# Binder edits at a strand surface of FlhE

A phenylalanine on a strand of FlhE, a flagellar protein of the Enterobacterales, marks the site addressed by this 65-residue minibinder. Every structure and binding outcome here is computed from models of the complex, and none is measured.

Target sequence: MKSALPALLLMLPIAVHASHGGAWSSQSFGGVISRGQQEITSRPLQPGAPLPASATAARVAWRITPDSAPPPDLKITLCSRGRCMALPALAGEQTLPSSFPADGPFRFIYSTVTRGSLQPALTILSNQLTVNYRTGALLR

Starting binder sequence: DDDIAPLSPGAREHERTKRRIMKILAKMQAYYQDLIDDSDSGEFRRMYQARIDILEDMLMIVLAA

Computed backbone of the complex, before any changes:
């Protein structure tokens, strides 16, 4: 059927509006988890160019791609400059407290409580991060 | 996300090859990390880290391919 009606509804102002904020994305290789009870840390993820000095963290989205099903006890933590938050799943989005630096650098940290070797080892092929930030003092 | 389309055969082959190369590079990187963890020499640790950094650059190139 023709969809002429929805075209007007699609004019919702989603252009929301980077006018007072922005986003950056980065990805890296995550690491190899071959033994339990160790922490494996990704390389730092940061914007390709400096952010405005007024940038404050707003939201984060992530996607982690393993080479096989991870163990059910895989712990995933996102950290920056001594602040950390637990991530509940391989992919998602949530509020990024403004106490985190908007420009990172961020690192993913992986661990499991399995004792001894992981057989087979788990390779985190990539971890992708998107950070949405605000600029300017709307509140002022 | 109801718009999930399956990968074409060529895209599936590309992704399989990419994963294989990533796993080879990852294994090499893990080898040098083990050498760092076992080393008491700052000079050797810096040398091993340089190799890890090059492997990371290669991993990033493959990941972006």

At the start, the binder's first helix touches target F29, L125 and D67, while its second meets target Q27, S28, F29, R43 and S126. Each round edits the working design, the best binder so far, and is compared with it.

## 1. K23A

With K23A in the first helix, computed binding goes down. The lysine forms a salt bridge with target D67, which alanine has neither the charge nor the reach to make. That loss is a likely cause, although the variant cannot be placed reliably. K23 stays.

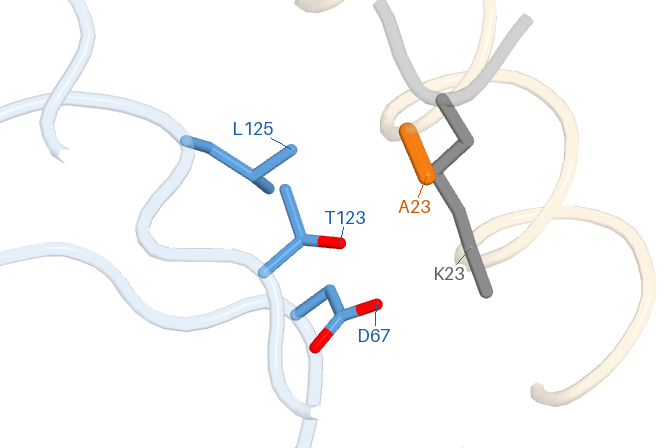
K23A near target D67, T123 and L125, with the old side chain gray, the new one orange and target residues blue. These views use one predicted model apiece and draw its polar contacts as dashes; only those that persist from model to model count as bonds in the text.

## 2. M22Y

The first-helix variant M22Y is predicted to bind more weakly. Methionine rests against target L125, and a rigid, bulkier tyrosine may fit that nonpolar spot poorly. The modelled pose is too uncertain to confirm this, and the edit is dropped.

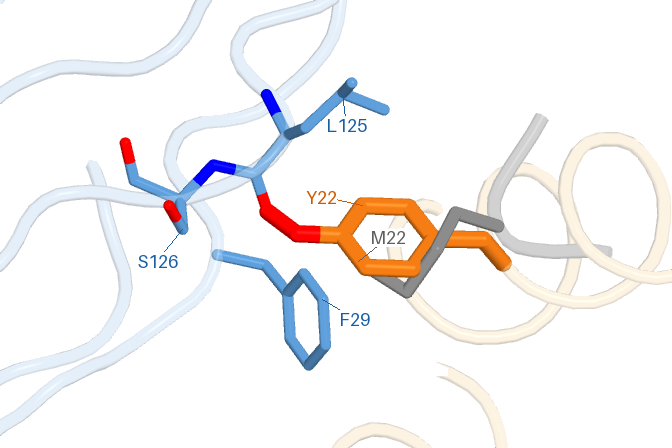
M22Y with target F29, L125 and S126.

## 3. E56K

E56K, in the second helix, lowers computed binding. The glutamate lies against target R43, so lysine would put one positive charge beside another. Repulsion is plausible, but no dependable pose emerges. The starting binder remains the working design.

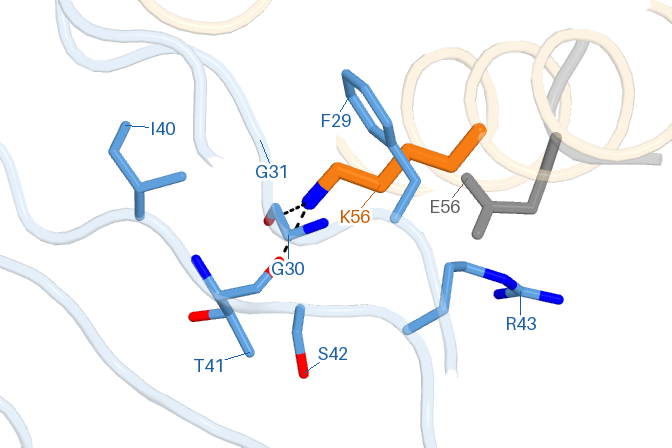
E56K with target F29, R43 and neighboring residues.

## 4. M60D

Computed binding goes up sharply with M60D. In the second helix, methionine lies against target Q27 and S28. Aspartate keeps the S28 contact, forms a salt bridge with target R43 and hydrogen-bonds to the backbone of target F29. Binder L63 also gains a backbone hydrogen bond with target Q27. A short, acidic side chain appears to satisfy polar partners that methionine cannot, and M60D enters the working design.

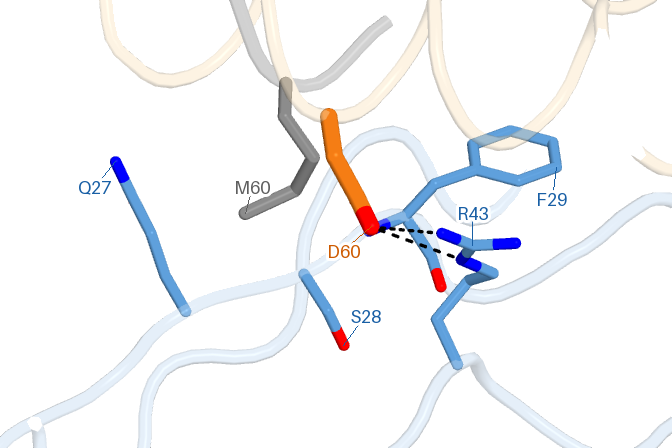
M60D with target Q27, S28, F29 and R43.

## 5. Q29K

Q29K leaves the binder predicted to bind much more weakly. This first-helix glutamine only grazes target F29 and V32, whereas lysine settles against F29. Elsewhere, binder A30 loses target V32, and binder L63 loses its hydrogen bond with target Q27. Accommodating a charge near a nonpolar patch may shift the binder. The edit is not kept.

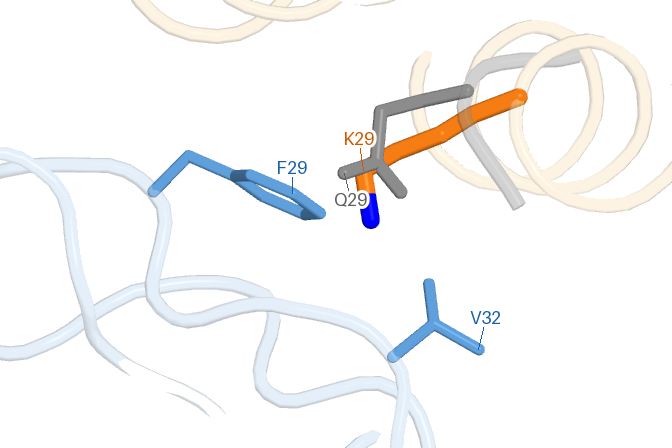
Q29K with target F29 and V32.

## 6. R19K and A26K

When R19K and A26K are made together in the first helix, computed binding falls steeply. R19 originally touches target L125, and A26 touches target F29. A charge beside that aromatic ring could be costly, but the pose is unreliable and neither edit is tested alone. Both are discarded.

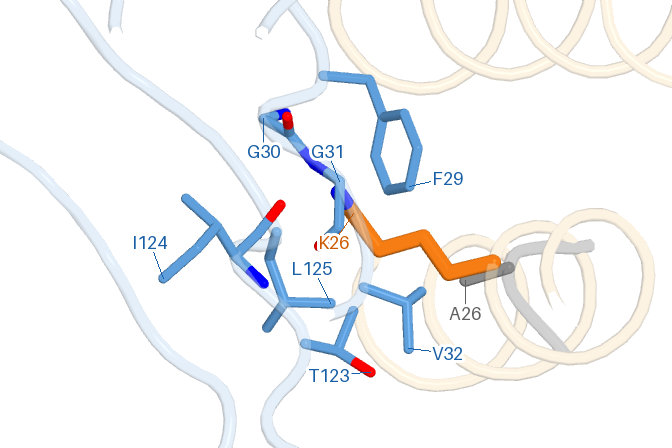
A26K, with the variant laid onto the earlier design's pose, near target F29, V32, T123 and L125.

## 7. E56R

The E56R variant is predicted to bind more weakly. In the working design, E56 touches target F29 and forms a salt bridge with target R43. Arginine still touches both and hydrogen-bonds to the backbone of target T41, but brings its positive charge close to R43. Binder A26 moves from target F29 to T123, while binder A30 and D60 lose target V32 and S28, respectively. As with lysine, repulsion is a likely cause, and E56 stays.

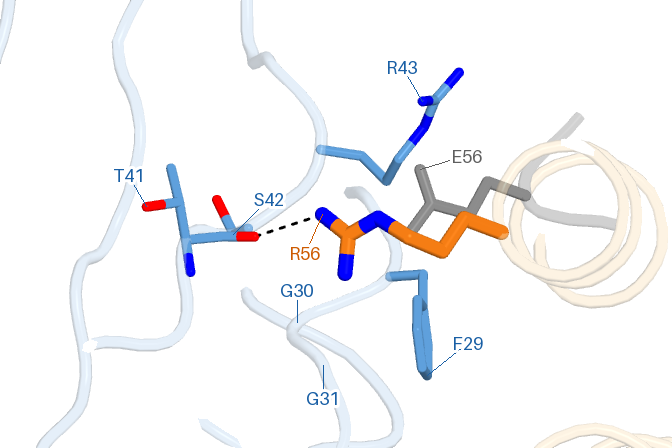
E56R with target F29, T41 and R43.

## 8. L59K

L59K brings a large drop in computed binding. The second-helix leucine sits against target F29, a natural partner for a hydrophobic side chain. Lysine would probably have to bury its charge there, though the model finds no trustworthy placement. Leucine is retained.

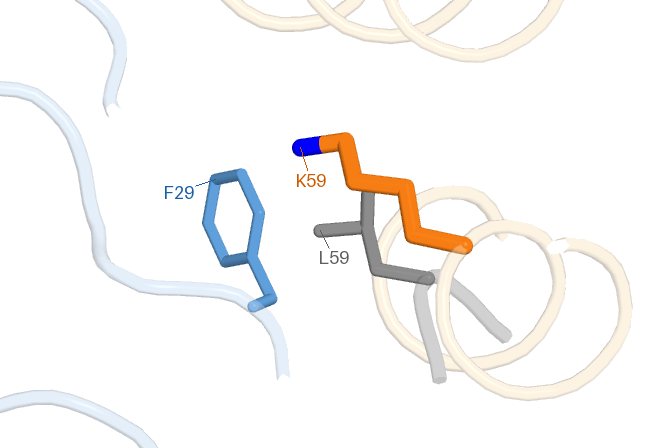
L59K beside target F29.

## 9. I4L and F44D

With I4L in a loop and F44D in the second helix, the binder is predicted to bind more tightly. Neither position touches the target consistently, before or after, so the contacts do not explain the gain, and neither edit can be credited alone. Both join M60D in the working design.

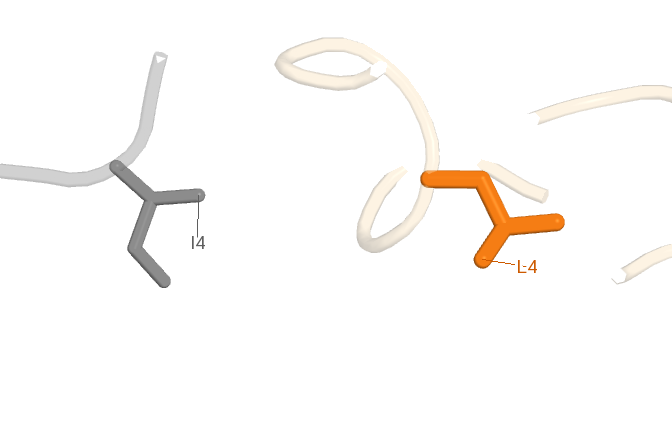
I4L, with the old binder laid onto the new pose and no target residue close enough to be drawn.

## 10. L63I

Computed binding goes down with L63I, near the end of the second helix. Leucine lies against target Q27, S28 and S126. Isoleucine keeps these and adds target F29, so lost contacts are not the explanation. Its branching near the backbone may suit the helix or the local fit less well. L63 stays.

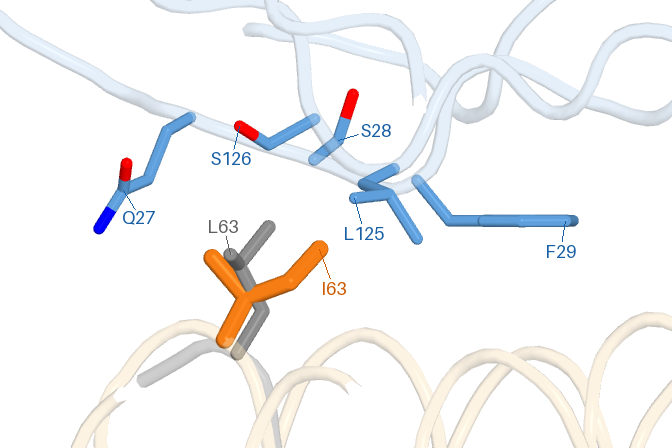
L63I with target Q27, S28, F29, L125 and S126.

## 11. A26E and E56W

Combining A26E and E56W sends computed binding far down. Both original residues touch target F29, and E56 also pairs with target R43. The edits would put a charge near the ring and trade a salt bridge for bulk. Either could hurt, and the uncertain pose cannot separate them. Neither is kept.

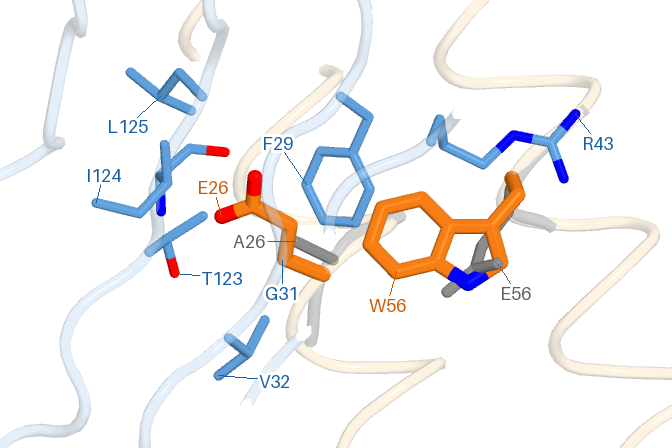
E56W and A26E, with the variant laid onto the earlier design's pose, near target F29, R43, T123 and L125.

## 12. E56D and L63A

The variant carrying E56D and L63A is predicted to bind far more weakly. Aspartate keeps the charge but may fall short of target F29 and R43, while alanine offers less surface to target Q27, S28 and S126. With two edits and no reliable pose, the cause remains open. The working design is unchanged.

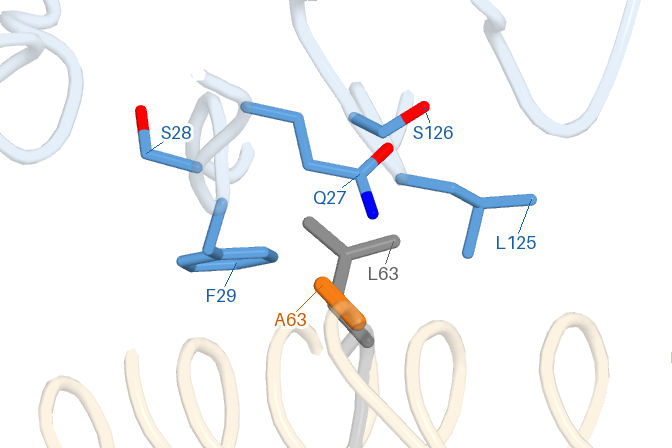
L63A, with the variant laid onto the earlier design's pose, near target Q27, S28 and S126.

## 13. D37N

D37N leaves computed binding about level. This first-helix aspartate forms a salt bridge with target R35, whereas neutral asparagine merely brushes target Q38. The bridge seems to contribute little, perhaps because water competes for it. The edit is not carried forward.

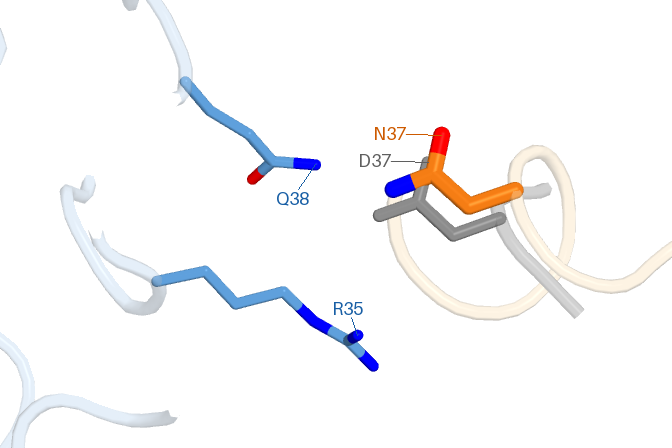
D37N with target R35 and Q38.

## 14. M22Y

Applied to the current working design, M22Y reduces computed binding sharply. Methionine again rests on target L125, and the tyrosine variant again has no credible pose. The same direction in both backgrounds suggests a preference for the slimmer, flexible side chain, which stays.

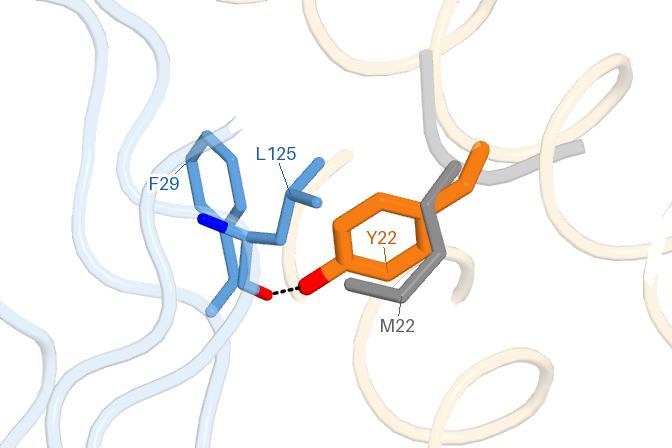
M22Y with target F29 and L125.

## 15. L63Q

With L63Q, the binder is predicted to bind much more weakly. Although leucine's partners, target Q27, S28 and S126, are polar, glutamine does not stand in for it, and the pose becomes uncertain. Taken with isoleucine, this suggests that both shape and nonpolar character matter. Leucine remains.

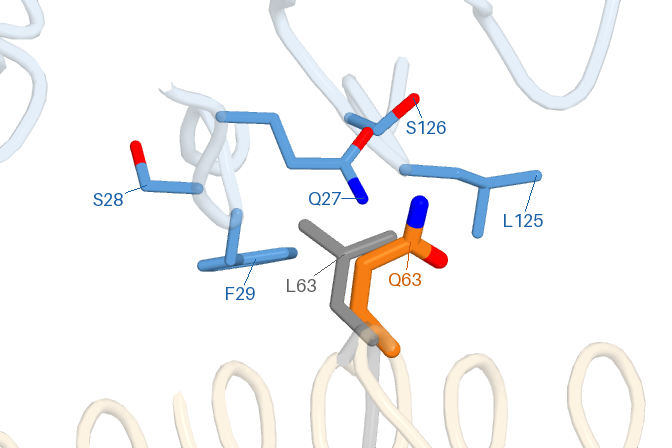
L63Q with target Q27, S28, F29, L125 and S126.

## 16. D34W

Computed binding is essentially unchanged by D34W. The first-helix aspartate only skims target S34 and R35, and tryptophan makes no lasting contact. The larger side chain apparently finds nothing to grip, and it is not adopted.

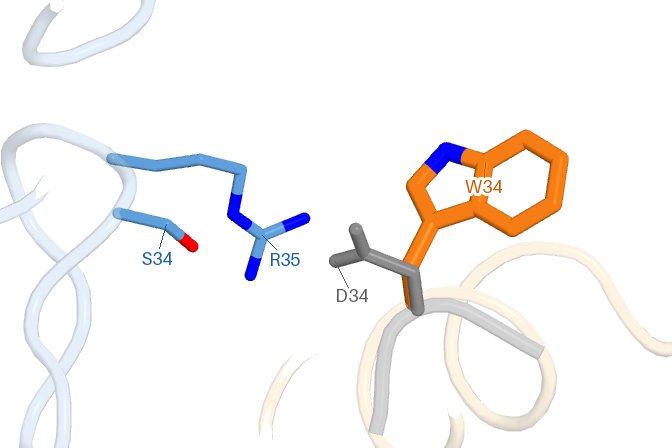
D34W with target S34 and R35.

## 17. A26L

A26L makes computed binding go up. Alanine touches only target F29, while leucine also reaches target T123 and L125. Binder M22 shifts from target L125 to F29, binder E56 no longer rests against target R43, and binder D57 loses a salt bridge to that arginine. Filling the largely nonpolar space probably outweighs these losses. A26L joins the working design.

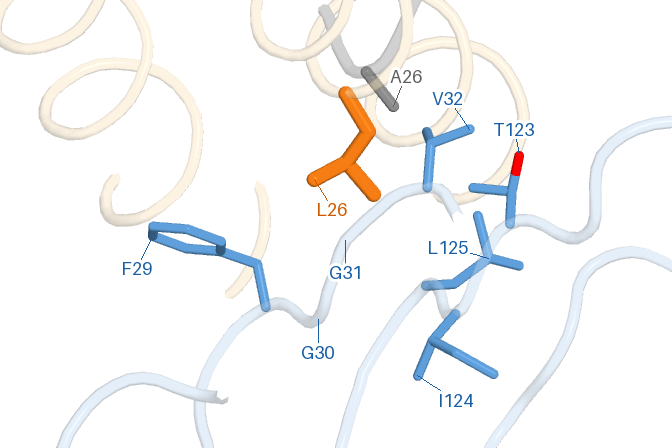
A26L with target F29, T123, L125 and neighboring residues.

## The final design and what FlhE favors

The best design overall carries I4L, A26L, F44D and M60D. It is predicted to bind far more tightly than the starting binder, with a confidently modelled interface.

Final binder sequence: DDDLAPLSPGAREHERTKRRIMKILLKMQAYYQDLIDDSDSGEDRRMYQARIDILEDMLDIVLAA

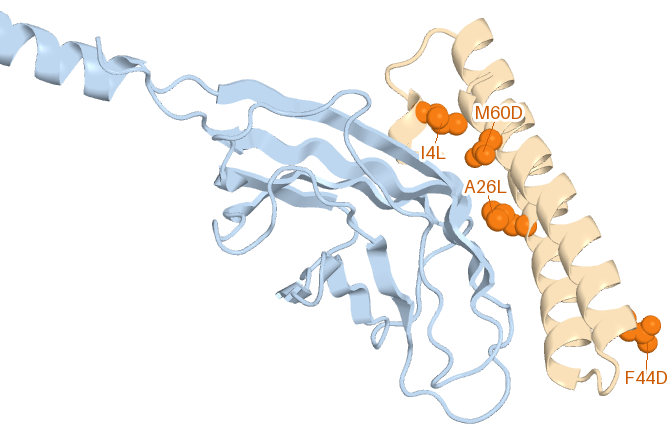
The final complex, with the target pale blue, the binder pale orange and side chains that differ from the start shown as orange spheres.

The predictions favor a nonpolar cluster around target F29: flexible methionine at binder position 22 and leucines at 26 and 59, with L26 extending to target T123 and L125. Binder R19 and A30 flank it, touching target L125 and V32. At binder position 63, leucine suits target Q27 and S28 better than isoleucine or glutamine does.

Around this cluster, the predictions favor complementary charges: binder K23 for target D67, and binder D60, the one edit with a large gain, for target R43. Glutamate is preferred at binder position 56, although its final contact is with target F29. Binder positions 34 and 37 appear tolerant, and the paired gain at 4 and 44 is unexplained. The changes to avoid are tyrosine at binder position 22, loss of the lysine at 23, lysine near target F29 at 29 or 59, and a positive charge at 56, close to target R43.